# Shaping a nanobody against archaeal ribosomal protein eL18

The target is archaeal large ribosomal subunit protein eL18: MAPKRIDRKSNAHLQSLVGSLKQAARENEAPVWKAVAGRLESPAQTWPSINISRLERHAEAKATVVVPGKLLGAGAISKPLTVGAFSFSAAAREKVEAAGGSCLSLPEMLEAHPKGAGVRLMG

The starting nanobody is: QVQLQESGGGLVQAGGSLRLSCAASGHTGSIYYMGWFRQAPGKEREFVGAINLFISKASYADSVKDRFTISRDNAKNTVYLEMNNLKPEDTAVYYCAATLGYVRNPKDPSNYDYWGQGTQVTVSS

Backbone model:
């Protein structure tokens, strides 16, 4: 891999998201949002990439799960889950929704669960 | 720092419509909520609505939620308040406001870091 040039302007949106997650963690006493923010501070190449097969194996039906990285579409899922992630492949989104679940961005997940109660971190 | 400029206020007959604009400039990338507030003479500033800019989701005060809509134009860093079926009770100075980062309660004006100068809306009967 060739080193990428550091461009502070191209990182501004991510830095704002990280700052808001940390602020929400403090204001809501919600450690899960601090943990998500911490993972997003590392280089994006190190963020978890989780396939939906891992959700099927480890999450119970109707669980709420947050991935501080990417959700990919390999495998099958038969359970309705609420999944938050930084990004979703088109296949991952389609499969989660077809099983009766929801795909939320990290800000959407924060708005729905500001205190982080019942939110499981995977990855 | 962020600068906010409202426009679009004026005089309108009851039952009419008006669209307010709020243009944001400066370091706008950290704005989490943009809110609309209003203040009638002799009254405290009242929440009208706010939009979460990360998810483009708006919320409204109960008194306006079926008549007012907040929308945005990302290309122009502009948020709109579309007001329909206006009533004399809607007469006020309307203020645009912005939060730097996440806040727990976007209905609370004390949580907003930047404010515009306001635009007058007058609804005649």
């Amino acid at each position: 891999m060739a080193p990428k040039r550091i461009d502070r302007k191209s990182n501004a949106h991510l830095q704002s998201l990280v700052g808001s997650l940390k602020q929400a963690a403090r204001e809501n006493e919600a450690p899960v949002w601090k943990a998500v923010a911490g993972r997003l501070e590392s280089p994006a190449q190190t963020w978890p990439s989780i396939n939906i097969s891992r959700l099927e194996r480890h999450a119970e039906a109707k669980a709420t799960v947050v991935v501080p990285g990417k959700l990919l579409g390999a495998g099958a899922i038969s359970k309705p889950l609420t999944v938050g992630a930084f990004s979703f492949s088109a296949a991952a989104r389609e499969k989660v929704e077809a099983a009766g679940g929801s795909c939320l961005s990290l800000p959407e997940m924060l708005e729905a669960h500001p205190k982080g109660a019942g939110v499981r971190l995977m990855g | 720092q962020v600068q906010l400029q409202e426009s679009g206020g004026g005089l309108v007959q009851a039952g009419g419509s008006l669209r307010l604009s709020c243009a944001a400039s400066g370091h706008t990338g950290s704005i989490y909520y943009m809110g609309w507030f209003r203040q009638a003479p002799g009254k405290e500033r009242e929440f009208v609505g706010a939009i979460n800019l990360f998810i483009s989701k708006a919320s409204y005060a109960d008194s306006v939620k079926d008549r007012f809509t907040i929308s945005r134009d990302n290309a122009k860093n502009t948020v709109y308040l579309e007001m329909n079926n206006l009533k004399p009770e809607d007469t006020a100075v309307y203020y645009c406001a912005a939060t730097l980062g996440y806040v727990r309660n976007p209905k609370d004006p004390s949580n907003y870091d930047y404010w515009g100068q306001g635009t007058q809306v007058t609804v005649s009967s």

The site is mostly helical, spanning target residues A12 to N28 and P107 to P114. The nanobody approaches it with CDR1, CDR2 and CDR3. All structures and outcomes here are computed predictions, untested by experiment.

Numbering is sequential along each chain, with no antibody scheme applied. Mutations are always in the binder, and each design is built on and compared with the template, the best design so far.

## 1. S30A, N52D, F54M

Does the S30A, N52D, F54M variant show enhanced affinity over the template? No, predicted affinity is greatly diminished.

In the template, S30 grazes target S16, N52 hydrogen-bonds to target E111, and F54 rests against target H13, S16, L17 and P107. The variant has no reliable pose. Losing the ring and placing an acid near a glutamate may both hurt.

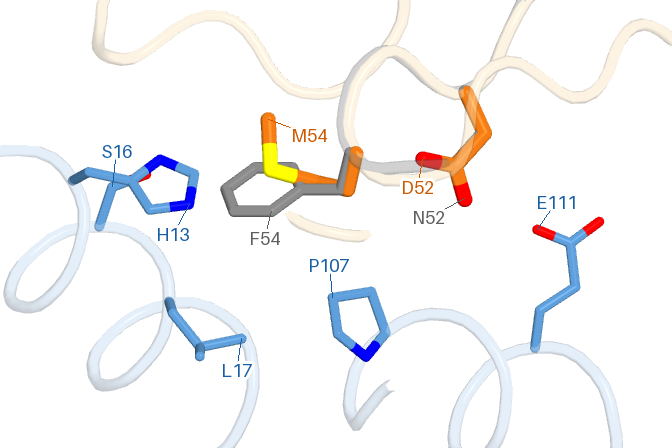
F54M and N52D overlaid on the template's pose, with old side chains gray, new ones orange, and target H13, S16, L17, P107 and E111 blue. Each close-up shows one of several predicted models, with close polar atoms joined by dashes; only those that persist from model to model count as bonds in the text.

## 2. K57M, L100M

Is K57M with L100M harmful or helpful? Harmful, the prediction suggests.

Binder K57 has no stable contact, whereas M57 lies against target Q23 and A24. Binder L100 brushes target Q23, but M100 holds no lasting contact. The pose changes, so the new packing belongs to a different, apparently poorer arrangement.

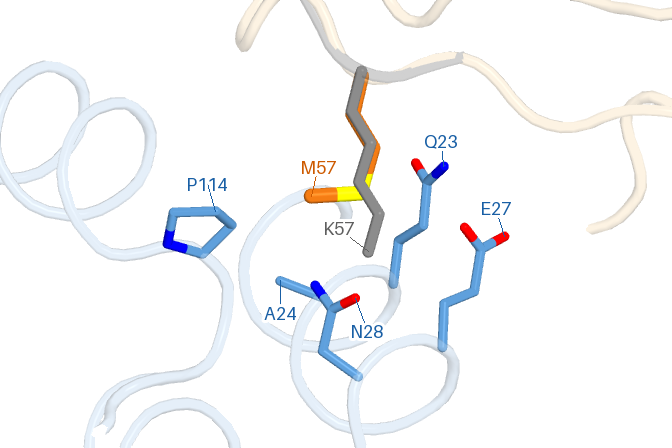
K57M near target Q23 and A24, with the old binder overlaid on the new pose.

## 3. I55Y, Y102F

If we make I55Y and Y102F, do we lose affinity? Yes, predicted affinity falls sharply.

Binder I55 sits against target P107, E108 and E111, while binder Y102 covers target S20, A24 and L110 and hydrogen-bonds to target N28. No dependable pose remains. Extra bulk at 55 or the missing hydroxyl at 102 could be responsible.

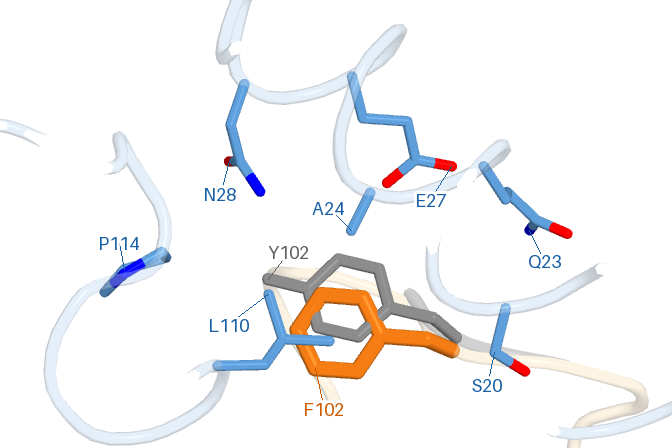
Y102F overlaid on the template's pose, near target S20, A24, N28 and L110.

## 4. Y102W, S110G

Do Y102W and S110G enhance affinity? No, modelled affinity is much diminished.

Tryptophan replaces the CDR3 tyrosine that bonds to target N28, and glycine may loosen the loop at binder S110, which has no regular target partner. The variant cannot be placed with confidence, and neither mutation can be blamed alone.

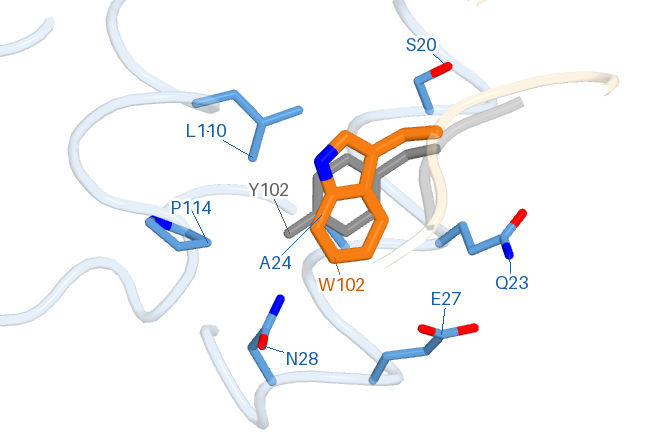
Y102W beside target S20, A24, N28 and L110.

## 5. G29Y, F54P, R104H

Are G29Y, F54P and R104H harmful or helpful together? Very harmful, by prediction.

The backbone of binder G29 bonds to target S16, and binder R104 bonds to target E27 and N28. Histidine has less reach than arginine, while proline removes the ring at 54 and constrains CDR2. Any of these changes might explain why no convincing pose emerges.

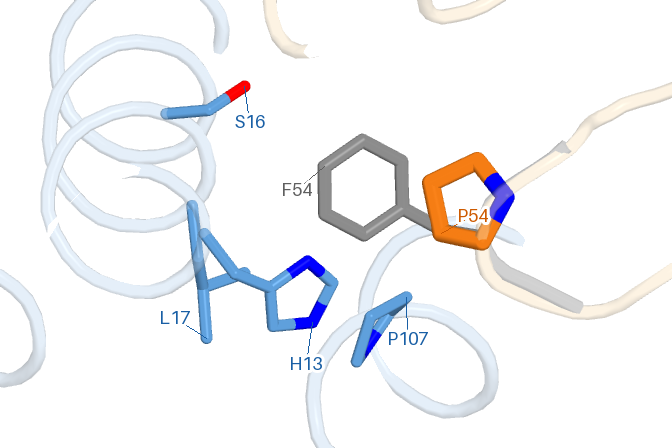
F54P overlaid on the template's pose, near target H13, S16, L17 and P107.

## 6. V103F, R104K

If we make V103F and R104K, do we lose affinity? Yes, computed affinity falls steeply.

Binder V103 only skims target Q23 and E27, next to the hydrogen bonds of binder R104. The variant's placement is uncertain. Lysine keeps the positive charge, so a bulky ring at 103 is a plausible suspect, though this design does not isolate it.

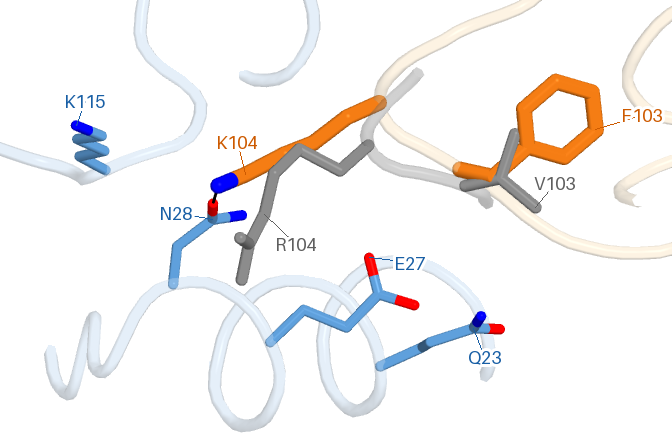
R104K and V103F beside target Q23, E27 and N28.

## 7. G29S, Y102N

Does the G29S, Y102N variant show enhanced affinity? No, it is predicted to bind far more weakly.

Asparagine is probably too small and polar to replace the tyrosine over target A24 and L110. Serine at 29 may also restrict the backbone that bonds to target S16. No trustworthy pose is available to check either idea.

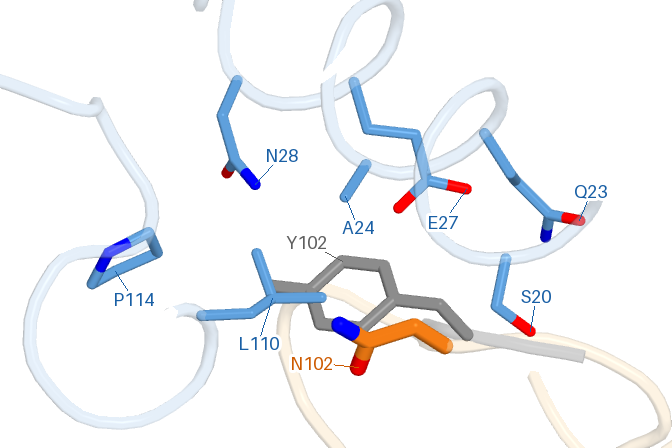
Y102N overlaid on the template's pose, near target S20, A24, N28 and L110.

## 8. G29L, N52K, K57Y

Is combining G29L, N52K and K57Y harmful or helpful? Severely harmful, according to the prediction.

Leucine adds bulk where the CDR1 backbone meets target S16, and a long lysine replaces the asparagine bonded to target E111. Binder K57 has no stable contact to lose. With no settled pose, crowding is only a possible explanation.

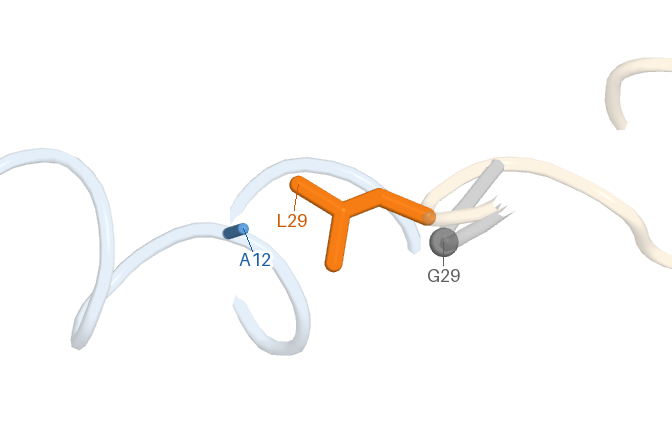
G29L overlaid on the template's pose, near target A12.

## 9. V103R, R104K

If we make V103R and R104K, do we lose affinity? No, we gain predicted affinity, and this design becomes the template.

Binder R103 merely brushes target E27. Binder K104 keeps the packing and hydrogen bonds with target E27 but drops the bond to target N28, while binder Y102 gains packing against target Q23.

Design 6 differs only at 103, so alongside K104, arginine fares much better there than phenylalanine. Its charge may suit the nearby glutamate, though such light contact does not establish this.

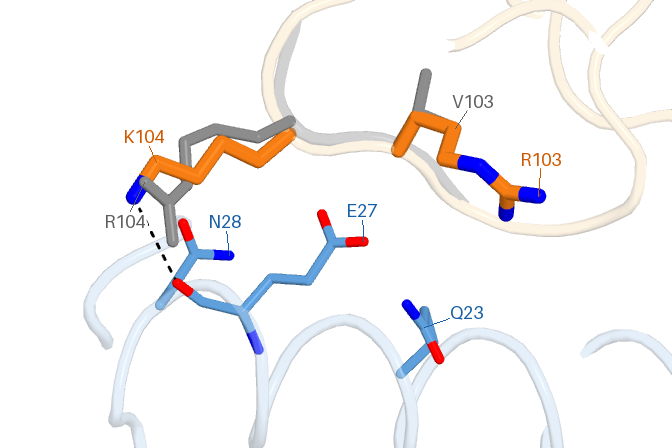
R104K and V103R beside target Q23, E27 and N28.

## 10. S30R, Y102W

Do S30R and Y102W enhance affinity over the new template? No, expected affinity is greatly diminished.

A long, charged arginine replaces the small serine near target S16, and the ring over target A24 and L110 grows. No reliable pose results. CDR1 may lack room for arginine, but the two effects are not separated.

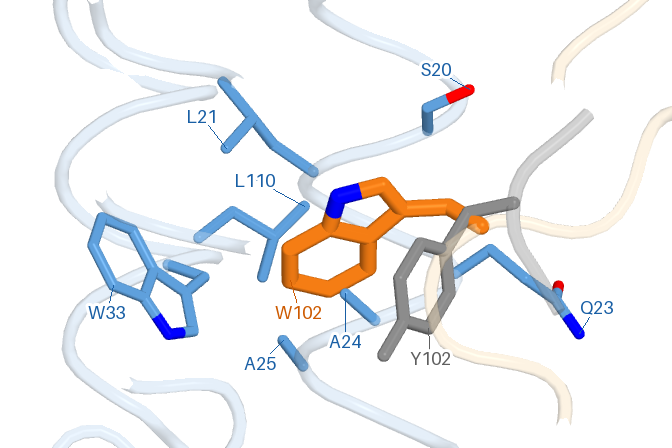
Y102W overlaid on the template's pose, near target S20, Q23, A24 and L110.

## 11. F54V, G101N, Y102D

Are F54V, G101N and Y102D harmful or helpful? Strongly harmful, the prediction indicates.

The binder gives up the rings that cover target L17 and P107 and target A24 and L110. It also gains a polar side chain where G101 grazes target S20. Lost hydrophobic packing plausibly explains the lack of a clear pose.

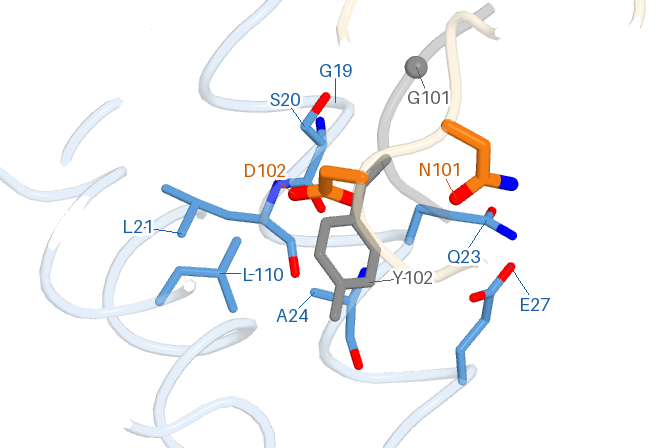
Y102D and G101N overlaid on the template's pose, near target G19, S20, A24 and L110.

## 12. G101V, Y102W

If we make G101V and Y102W, do we lose affinity? No, modelled affinity rises, and both mutations enter the template.

Where glycine only grazes target S20, V101 presses against target G19 and S20. Binder W102 keeps the tyrosine's packing and its backbone bond to target S20, and trades the bond to target N28 for packing against target E27.

Elsewhere, binder S30 now meets target A12, and the backbones of binder S30 and L100 bond to target S16. Binder G29 and N52 lose their bonds to target S16 and E111, respectively.

Valine may fill the space over target G19, which has no side chain. Since Y102W also appears in designs 4 and 10, its value seems to depend on the accompanying mutations.

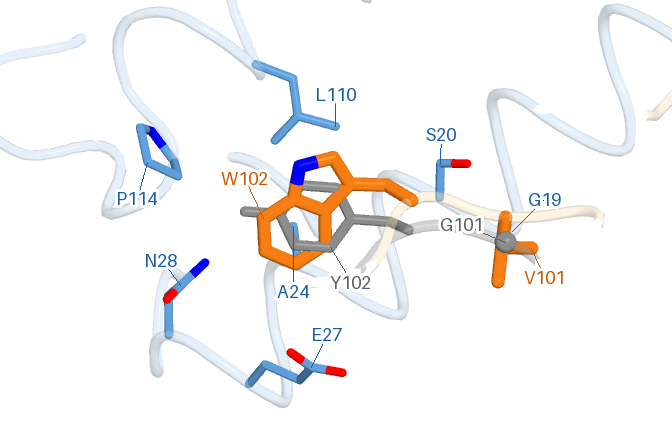
Y102W and G101V beside target G19, S20, A24, E27 and L110.

## 13. Y32F, F54I, I55L

Does the Y32F, F54I, I55L variant show enhanced affinity? No, computed affinity is much diminished.

Binder F32 keeps target S20 and adds E111. Binder I54 keeps target P107 but exchanges H13, S16 and L17 for E108 and E111, and binder L55 retains only target E111. Binder Y33 and N52 gain bonds to that glutamate, while binder S30 loses its packing against target A12. The new bonds apparently cannot repay the lost packing.

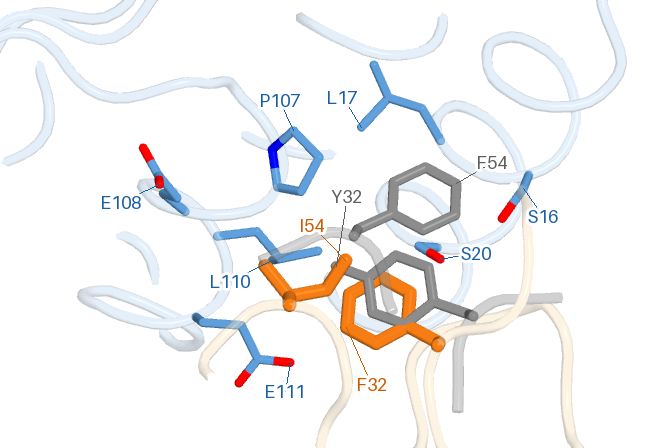
F54I and Y32F beside target S16, L17, S20, P107 and E111.

## 14. H27G, F54H, L100R

Are H27G, F54H and L100R harmful or helpful? Very harmful, as modelled.

Glycine removes the side chain lying against target A12, histidine brings a more polar ring to the position facing target L17 and P107, and arginine adds charge where the backbone bonds to target S16. Each could contribute, and the pose is too uncertain to say more.

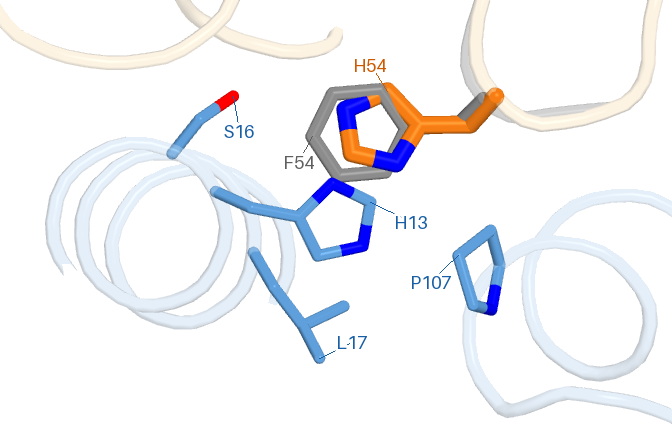
F54H overlaid on the template's pose, near target H13, S16, L17 and P107.

## 15. S30A, T99R, R103V

If we make S30A, T99R and R103V, do we lose affinity? No, a gain is predicted, and all three carry forward.

Binder A30 keeps serine's packing against target A12 and its backbone bond to target S16, neither of which needs a hydroxyl. Binder R99 brushes target Q23, where threonine has no stable contact. The restored V103 skims target E27, much as arginine does. These small contact changes do not explain the gain.

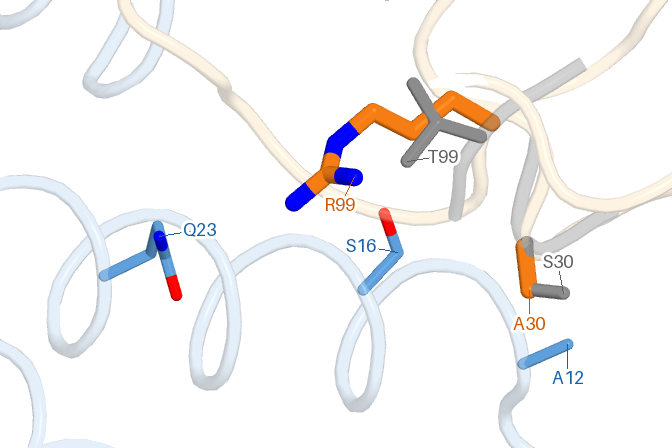
S30A and T99R beside target A12, S16 and Q23.

## 16. F54T, W102E

Do F54T and W102E enhance affinity? No, predicted affinity is sharply diminished.

Smaller polar side chains replace the rings over target L17, P107, A24 and L110, and no credible pose remains. Besides offering less packing, binder E102 may be repelled by target E27.

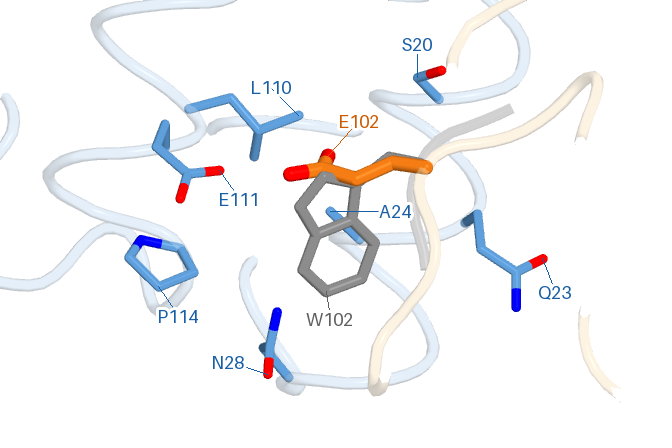
W102E overlaid on the template's pose, near target S20, Q23, A24 and L110.

## 17. F54H, W102S

Is F54H with W102S harmful or helpful? Highly harmful, by prediction.

Serine is too short to span target S20 to E27 and L110 as tryptophan does, and histidine is less hydrophobic than phenylalanine. The pose is again unresolved, which suggests that making these positions smaller and more polar is costly even without an added acid.

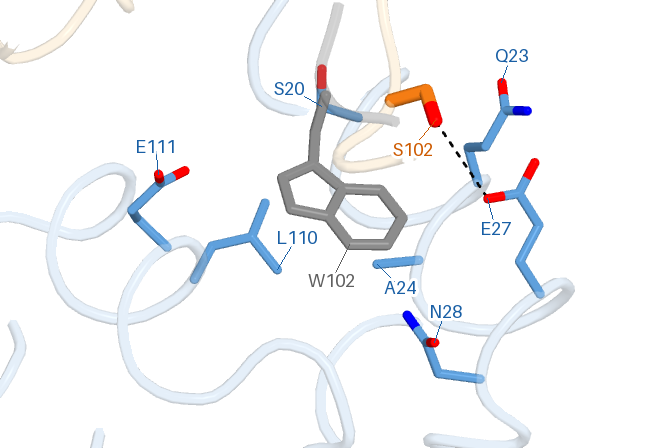
W102S beside target S20, Q23, A24, E27 and L110.

## 18. I55R, V101Q

If we make I55R and V101Q, do we lose affinity? Yes, expected affinity drops a long way.

Binder I55 lies against target P107, E108 and E111, and binder V101 against target G19 and S20. Arginine could in principle pair with those glutamates, yet no secure pose appears. Compact hydrophobic side chains may fit one or both positions better than long polar ones.

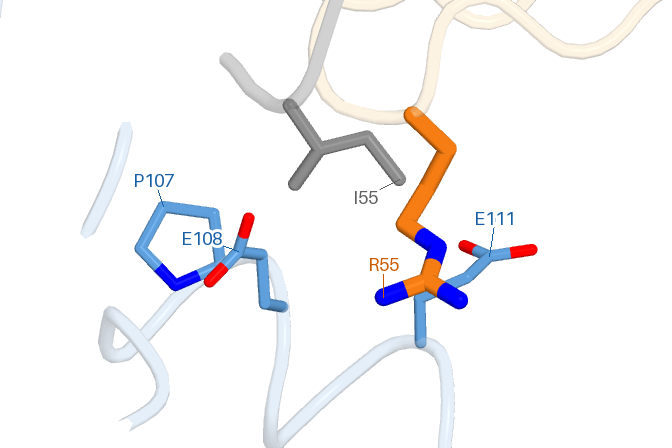
I55R beside target P107, E108 and E111.

## The best design and what the target favors

Design 15 is the best overall, with far better predicted binding than the start. It carries S30A, T99R, G101V, Y102W and R104K: QVQLQESGGGLVQAGGSLRLSCAASGHTGAIYYMGWFRQAPGKEREFVGAINLFISKASYADSVKDRFTISRDNAKNTVYLEMNNLKPEDTAVYYCAARLVWVKNPKDPSNYDYWGQGTQVTVSS

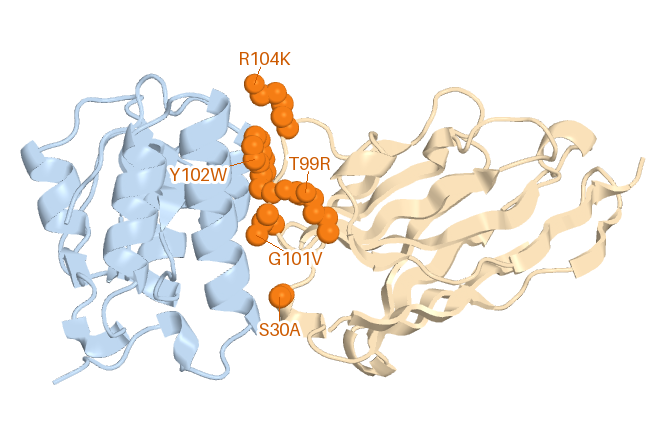
The final complex, with the target pale blue, the binder pale orange, and side chains that differ from the start as orange spheres.

The predictions favor large aromatic side chains at binder positions 54 and 102. F54 covers target H13, S16, L17 and P107, while W102 covers target S20, Q23, A24, E27 and L110. Each has a branched hydrophobic neighbor: I55 against target P107, E108 and E111, and V101 against target G19 and S20. Tryptophan is favored here only in designs that also carry V101.

Around this core, binder H27 and a small A30 meet target A12, binder Y32 rests on target S20, and the backbones of binder A30 and L100 bond to target S16. A long, positive side chain seems to suit binder position 104, near target E27; in the final complex, this lysine bonds to target N28.

The predictions argue against small or polar replacements for the central rings, long polar residues at 55 and 101, and bulk at 29, 30 or, in the form of phenylalanine, 103. Every design that replaces F54 fares far worse, although, like these other warnings, that rests on mutations made in combination. Overall, they favor preserving close packing across the helices over trading it for extra hydrogen bonds.